# Fitting a nanobody to ribosomal protein L18

A tryptophan sits on a β-strand of 50S ribosomal protein L18 from *Auxenochlorella protothecoides*, close to a phenylalanine, a tyrosine and some glutamines. This mix of rings and amides was the site for a nanobody design run. The structures and binding effects described here were all computed, and none was measured.

Target sequence: MAGLQKVRPYQLQLFFSNKYAYAQIWKVSGDKHTVAAAASTIEKGLQEGLESTSDKGACARVAQTLAERAQAAGIDTVSWQRKPRQRFHGKVAALVTGLKEAGIKMM

Starting nanobody: QVQLQESGGGLVQPGGSLRLSCAASGSISDGDNVGWYRQAPGKQREPVAISLGASITMYAEPVKGRFTISRDNAQNKVYLQMNSLKPEDTAVYYCWLLNIRRFPESWGQGTQVTVSS

In silico complex, binder last:
Amino acid sequence: MAGLQKVRPYQLQLFFSNKYAYAQIWKVSGDKHTVAAAASTIEKGLQEGLESTSDKGACARVAQTLAERAQAAGIDTVSWQRKPRQRFHGKVAALVTGLKEAGIKMM
Amino acid sequence: QVQLQESGGGLVQPGGSLRLSCAASGSISDGDNVGWYRQAPGKQREPVAISLGASITMYAEPVKGRFTISRDNAQNKVYLQMNSLKPEDTAVYYCWLLNIRRFPESWGQGTQVTVSS
Repeated sequence: MAGLQKVRPYQLQLFFSNKYAYAQIWKVSGDKHTVAAAASTIEKGLQEGLESTSDKGACARVAQTLAERAQAAGIDTVSWQRKPRQRFHGKVAALVTGLKEAGIKMM
Repeated sequence: QVQLQESGGGLVQPGGSLRLSCAASGSISDGDNVGWYRQAPGKQREPVAISLGASITMYAEPVKGRFTISRDNAQNKVYLQMNSLKPEDTAVYYCWLLNIRRFPESWGQGTQVTVSS
């Protein structure tokens, strides 16, 4: 069966530096990969009221902002593939859970 | 890992302009996060202009309206146009690249910008 009518998959990618949390939703279309939505605590507008730009609270802030931007772009479902060094706890869990609580479906 | 090399720094008078260039050894795509940090003597390295993928561009408050980041993916280059320079812009400027799907962050060696009469 040629399930050729495609939903273009949206992929969540996470990165944590010592100072900042980064999250991006990538749109994968064939061999093209583009960023459909992004948020990071490196953005001054996300830093207001944070004690740290790199803790679990920062990750929750990134999640809320990313969800808002994704929904504004018509994205309601993302997939997330854990990288070898990303375990589902701590910052990763805070960010992923925050997206789910804000209404993003996780596949 | 991508290698980054800055150029275009130098000595300039207040009110002048410089254009910094960053050459990447590998491909830059619209999904890459690129930017410029700076470090003044005795201070911590701080972000100056950041492009999160092709969709979000941010500037530190002291440089808004004066600095513009851009990228040329075909040439694997990132630029920082710096106008209306002030003495407080004096710093070493570092190119930064993060491919969020790959690790680690990449940093250039830095280029000195000195704004003085």

Numbering is sequential along each chain and follows no antibody scheme. In the starting model, the nanobody's CDR3 covered target F15, Y22 and W26, while CDR2 and framework residue P47 met the loop carrying target I42. Every mutation was made in the nanobody, and each mutant was ranked against the template, the best design up to that point.

## CDR3 and the F15 ring

I100V+E105M ranked far worse than the starting design. In CDR3, I100 had lain across target Q13, L14, F15, Y22, A23, Q24 and W26, with a backbone hydrogen bond to K83, while E105 rested on target F15. The mutant had no reliable predicted pose, so neither mutation could be singled out.

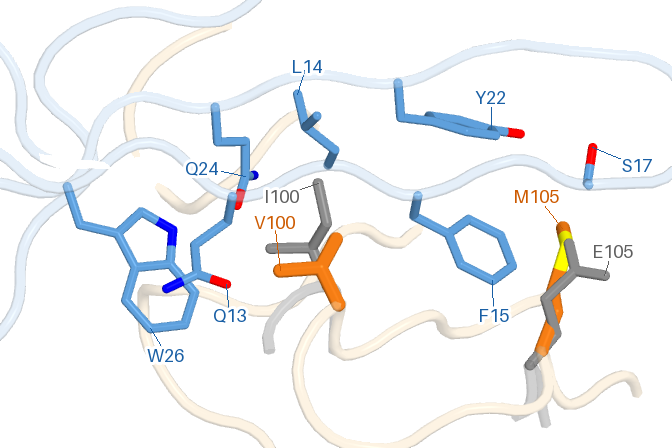
I100V+E105M near target F15, Y22 and W26, with old side chains in gray, new ones in orange and target residues in blue. Only one of the repeated predictions is pictured each time, with dashes for its possible hydrogen bonds; the text goes by what most predictions agree on, which may be fewer bonds.

E105Y also ranked far worse, again without a dependable pose. Tyrosine might seem a natural partner for target F15, but it removed a charge and added a rigid ring where a flexible glutamate had been. Either could have mattered.

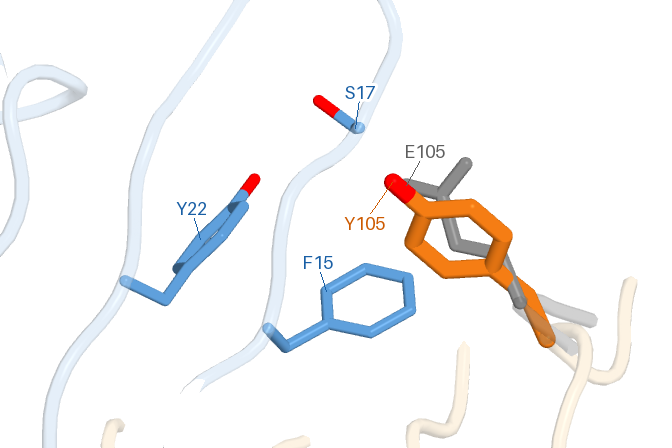
E105Y beside target F15, S17 and Y22.

## The strands around W26

G31V+G53S ranked better and became the template. Both glycines had only grazed the target. In CDR1, V31 now packed against target W26, H33, T34 and V35 and made a backbone hydrogen bond to Q24, while S53 in CDR2 met target V35. The new side chains probably filled space that the glycines had left empty, though their shares of the gain are unknown.

Nearby, the nanobody's D30, L52 and I56 picked up target T34, S40 and R69, respectively. N33 lost its hydrogen bond to target Q24, and I100 lost its contact with target A23 and its bond to K83.

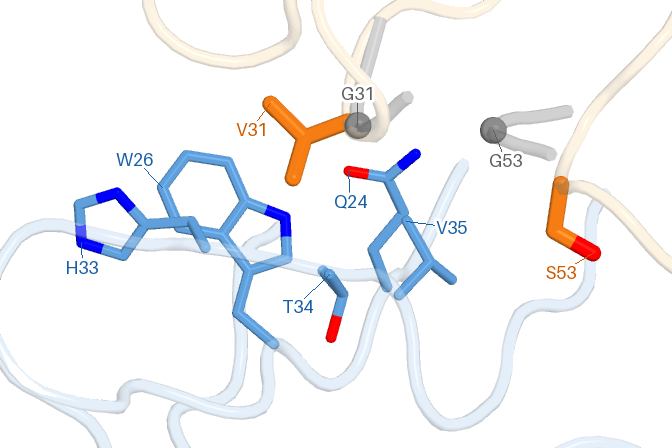
G31V+G53S with target Q24, W26, H33, T34 and V35.

Tried alone on this template, I100V ranked worse. Valine kept target Q13, F15 and W26 and restored the backbone bond to K83, but no longer reached L14, Y22 or Q24. The missing carbon apparently mattered more than the recovered bond.

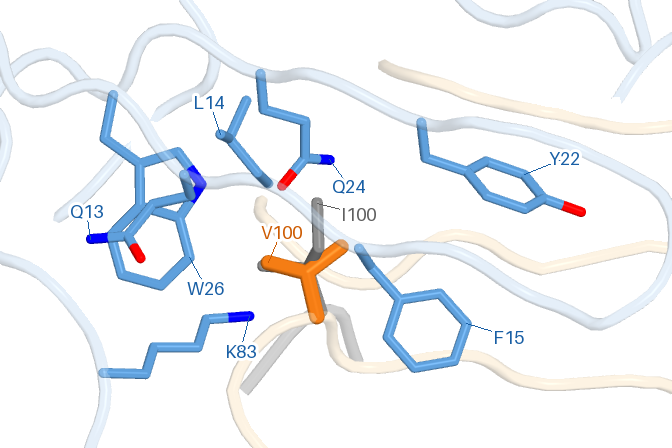
I100V among target Q13, L14, F15, Y22, Q24, W26 and K83.

## Y22 and the I42 loop

I50W+S53T ranked far worse. These CDR2 positions had touched target I42 and V35, respectively, and enlarging both left no trustworthy pose. Crowding is plausible, especially with tryptophan, but the pair cannot be separated.

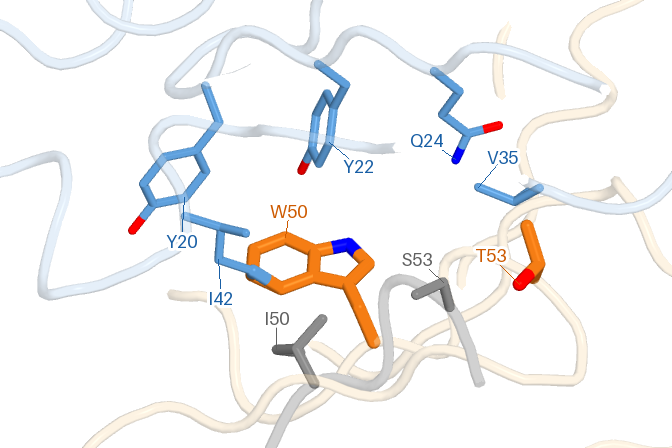
I50W+S53T near target Y22, V35 and I42.

With L98F, the design ranked far worse. The new CDR3 ring touched target F15 and Y22, just as leucine had. Elsewhere, N33 regained its bond to target Q24, but V31 lost its own, and L52 and I56 let go of target S40 and R69. The larger side chain may have nudged the other loops out of place.

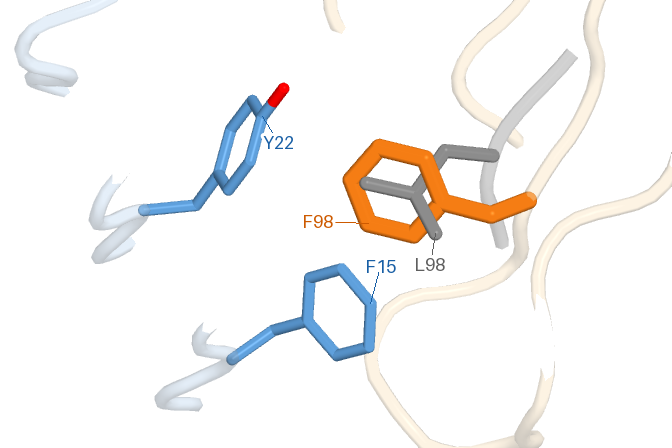
L98F against target F15 and Y22.

M58F+E105D ranked far worse too. In CDR2, phenylalanine kept methionine's contacts with target I42, E43 and K44. E105 had by now only brushed target S17, and the shorter aspartate made no lasting contact. L52 gained a backbone bond to target Q24 and I56 lost target R69, but these small shifts do not explain so large a drop.

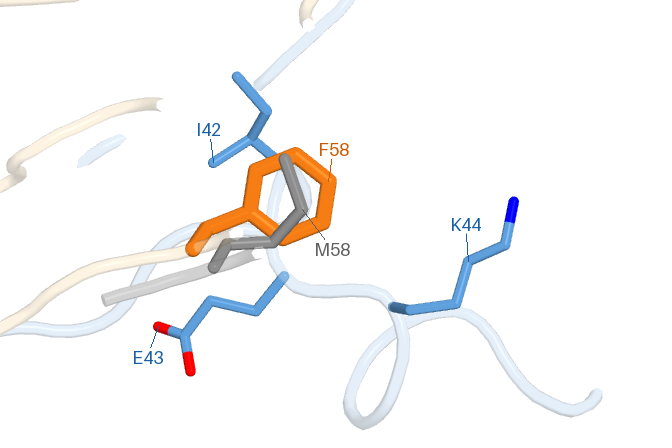
M58F beside target I42, E43 and K44.

L52V left the design ranking far worse. Leucine had reached from CDR2 to target Y22, S40, I42 and E43, whereas valine touched only V35. The changes spread: V31 lost its bond to target Q24, I56 left target A38 and met V35, and framework Q44 bonded to target K19. Leucine's length probably held the nanobody in register between strand and loop.

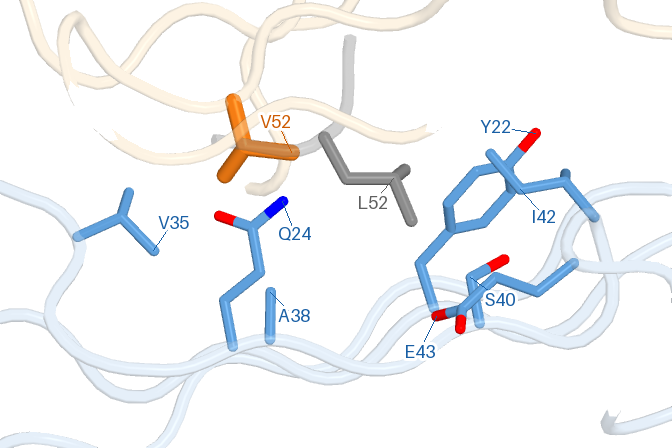
L52V with target Y22, V35, S40, I42 and E43.

## The aromatic face and Q24

I100Q ranked far worse. Of isoleucine's broad footprint, glutamine kept only target Q24, although the backbone bond to K83 returned. N33 and the L52 backbone also bonded to target Q24. Those bonds apparently could not replace a hydrophobic side chain lying among the target's rings.

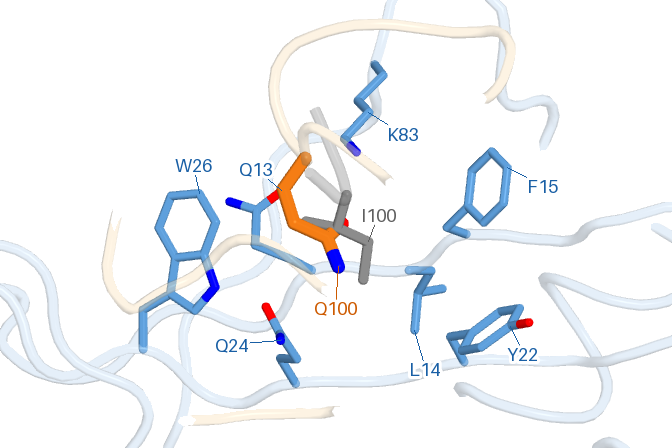
I100Q near target F15, Y22, Q24, W26 and K83.

The CDR3 pair L98V+R101Q ranked far worse as well. Valine held target F15 but fell short of Y22, while glutamine stayed on target W26 as arginine had. Further away, M58 lost target I42 and K44. Either the shorter reach at 98 or the missing charge at 101 could have been responsible.

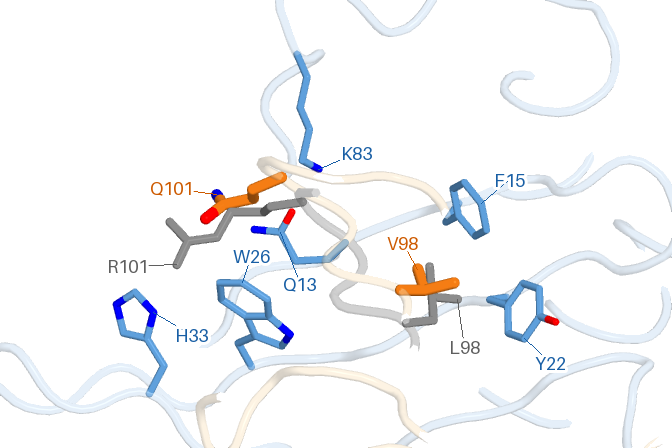
L98V+R101Q with target F15, Y22 and W26.

V31F+W96D ranked far worse, and its pose was unresolved. It put a large ring where valine had fitted against target W26 and its neighbors, and a charge where CDR3's W96 had covered target Y22. Both are plausible liabilities.

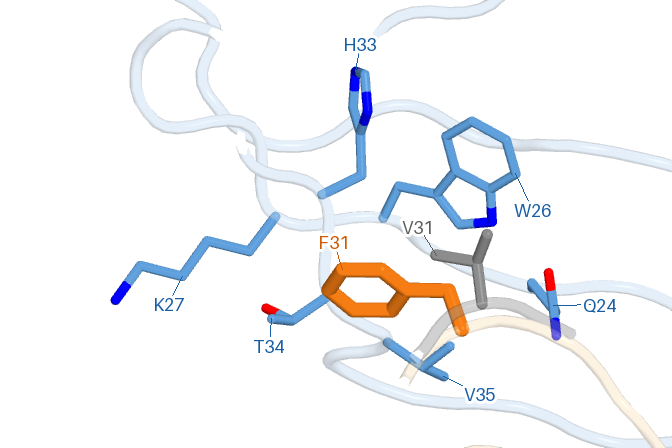
V31F near target Q24, W26, H33, T34 and V35, with the mutant laid onto the template's pose.

V31L ranked worse. Leucine still packed on target W26, H33 and T34, but lost V35 and the backbone bond to Q24, and neighboring D30 came off target T34. Valine's compact shape probably let CDR1 sit closer to the strands.

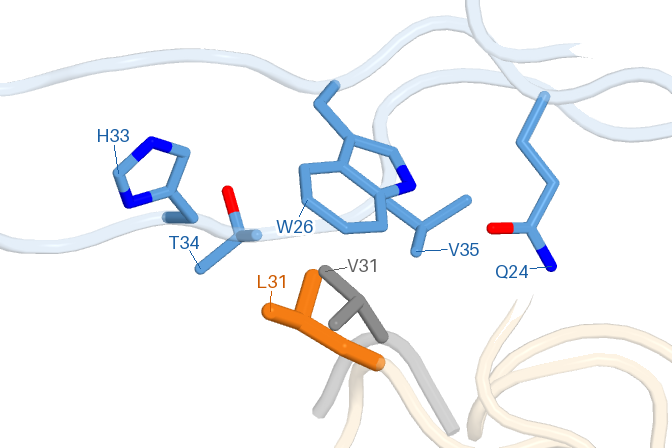
V31L beside target Q24, W26, H33, T34 and V35.

I100T also ranked worse. Threonine hydrogen-bonded to target Q24 and, through its backbone, to K83, but packed only on F15. As with valine and glutamine, the likely cost was covering less of the surface that isoleucine had covered.

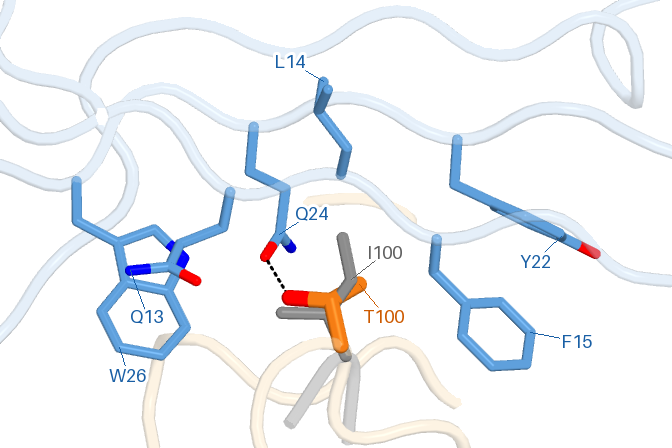
I100T among target Q13, L14, F15, Y22, Q24 and W26.

## CDR2 and its neighbors

I50E+Y59R ranked far worse. Glutamate stayed on target I42 and added a hydrogen bond to Y22. Arginine lost tyrosine's faint touch on target K44, and M58 lost that lysine too. Partly burying a carboxylate may have cost more than its bond returned, though Y59R could have contributed.

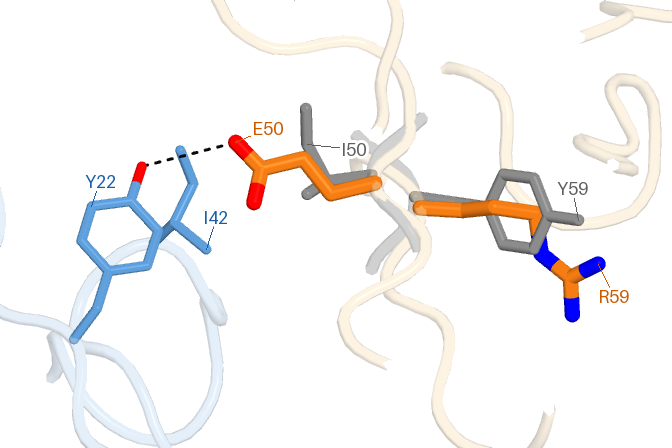
I50E+Y59R with target Y22 and I42.

I56V+W96D ranked far worse. It shortened the CDR2 side chain that had touched target A38 and R69, and again removed the tryptophan from target Y22. Neither mutant carrying W96D had a convincing pose, which casts suspicion on that mutation without isolating it.

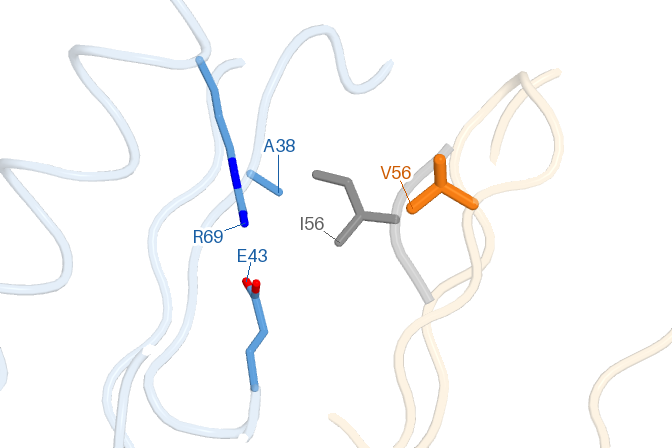
I56V near target A38, E43 and R69.

S53F+L98E likewise ranked far worse, with no settled pose. A bulky ring replaced the serine beside target V35, and a charge replaced the leucine against target F15 and Y22. The first could have crowded the interface, and the second could have been hard to bury.

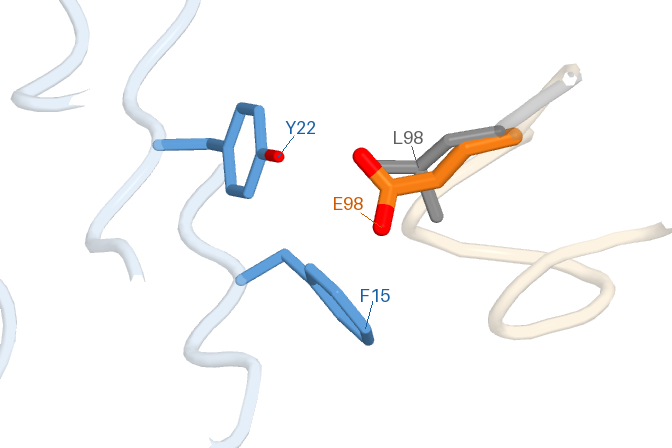
L98E beside target F15 and Y22, with the mutant laid onto the template's pose.

I56R ranked worse, and the nanobody adopted a different pose. Isoleucine had packed on target A38 and R69, but arginine ended up against W26. Repulsion from target R69 may have disfavored the old arrangement.

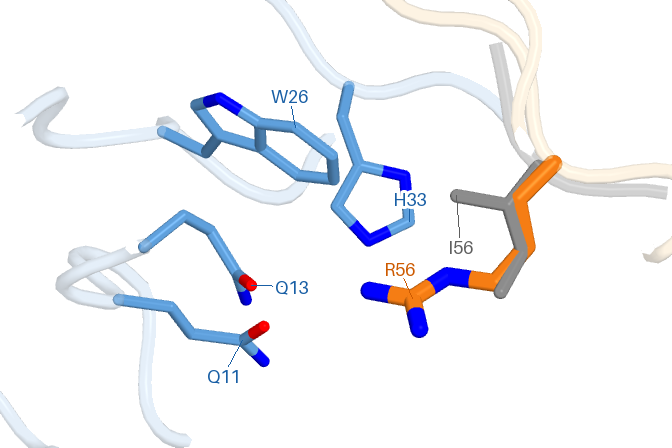
I56R near target Q11, Q13, W26 and H33, with the old nanobody laid onto the new pose.

## CDR1 and CDR3 over the strands

N33I ranked better and was carried forward. This CDR1 asparagine had been making only glancing contact with target Q24, and isoleucine packed against it. L52 gained a backbone bond to the same glutamine, while I100 lost target Y22. With the V31 backbone already bonding to target Q24, position 33 seems to have been more useful as nonpolar packing.

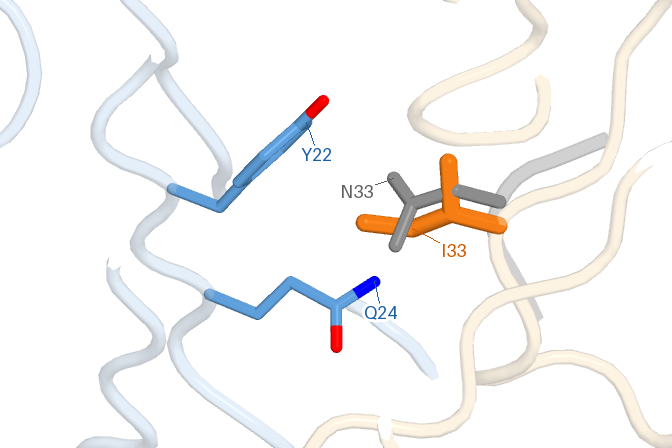
N33I next to target Y22 and Q24.

Added to that template, F103G ranked better and was kept. This CDR3 phenylalanine had touched target F15 and K83 at the start but no longer made a stable contact, and glycine merely skimmed F15. The visible gain was at I100, which picked up packing on target Y22, A23 and W26. Removing the ring, or freeing the backbone, may have let the loop settle.

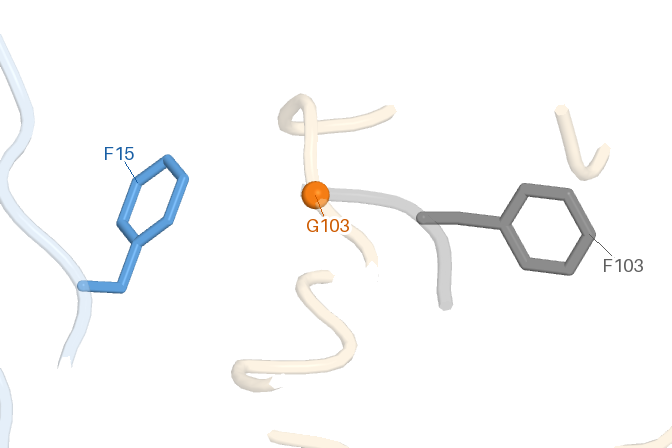
F103G near target F15.

## The final complex

The best design carried G31V+N33I+G53S+F103G. It ranked far better than the start, and its interface was predicted with confidence.

Final nanobody: QVQLQESGGGLVQPGGSLRLSCAASGSISDVDIVGWYRQAPGKQREPVAISLSASITMYAEPVKGRFTISRDNAQNKVYLQMNSLKPEDTAVYYCWLLNIRRGPESWGQGTQVTVSS

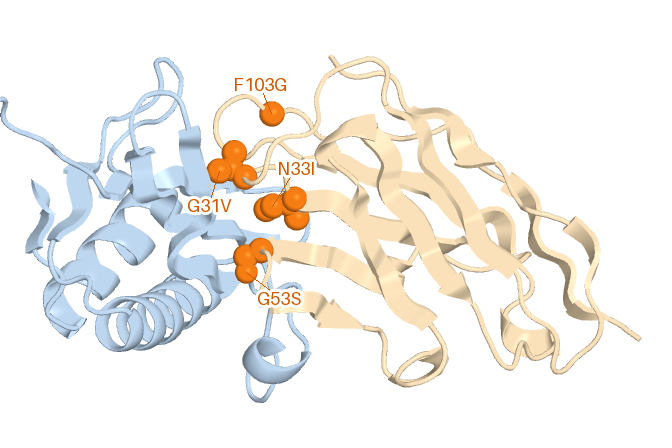
The whole final complex, with the target in pale blue, the nanobody in pale orange and side chains that differ from the start as orange spheres.

## What this target wants

The predictions favor closely fitted hydrophobic side chains over target F15, Y22 and W26. The nanobody's I100 was the centerpiece, outranking valine, threonine and glutamine. L98 and W96 covered target Y22 beside it, and R101 lay on target W26, with final hydrogen bonds to Q11 and K83. Glycine was preferred to phenylalanine at nanobody position 103.

Around target Q24 and V35, the models favor compact residues: valine at nanobody position 31, isoleucine at 33 and serine at 53, the last tested only alongside V31. The backbones of V31 and L52 supplied the hydrogen bonds to target Q24. Toward the target's I42 loop, position 52 needed leucine's reach, with P47, I50 and M58 packing nearby and I56 meeting target A38 and R69.

The predictions argue against shortening I100 or L52, enlarging V31 or L98, and placing arginine at 56 or tyrosine at 105. Acidic residues at 50, 96 and 98 also look risky, though they appeared only in double mutants. In these models, extra hydrogen bonds rarely made up for lost hydrophobic fit.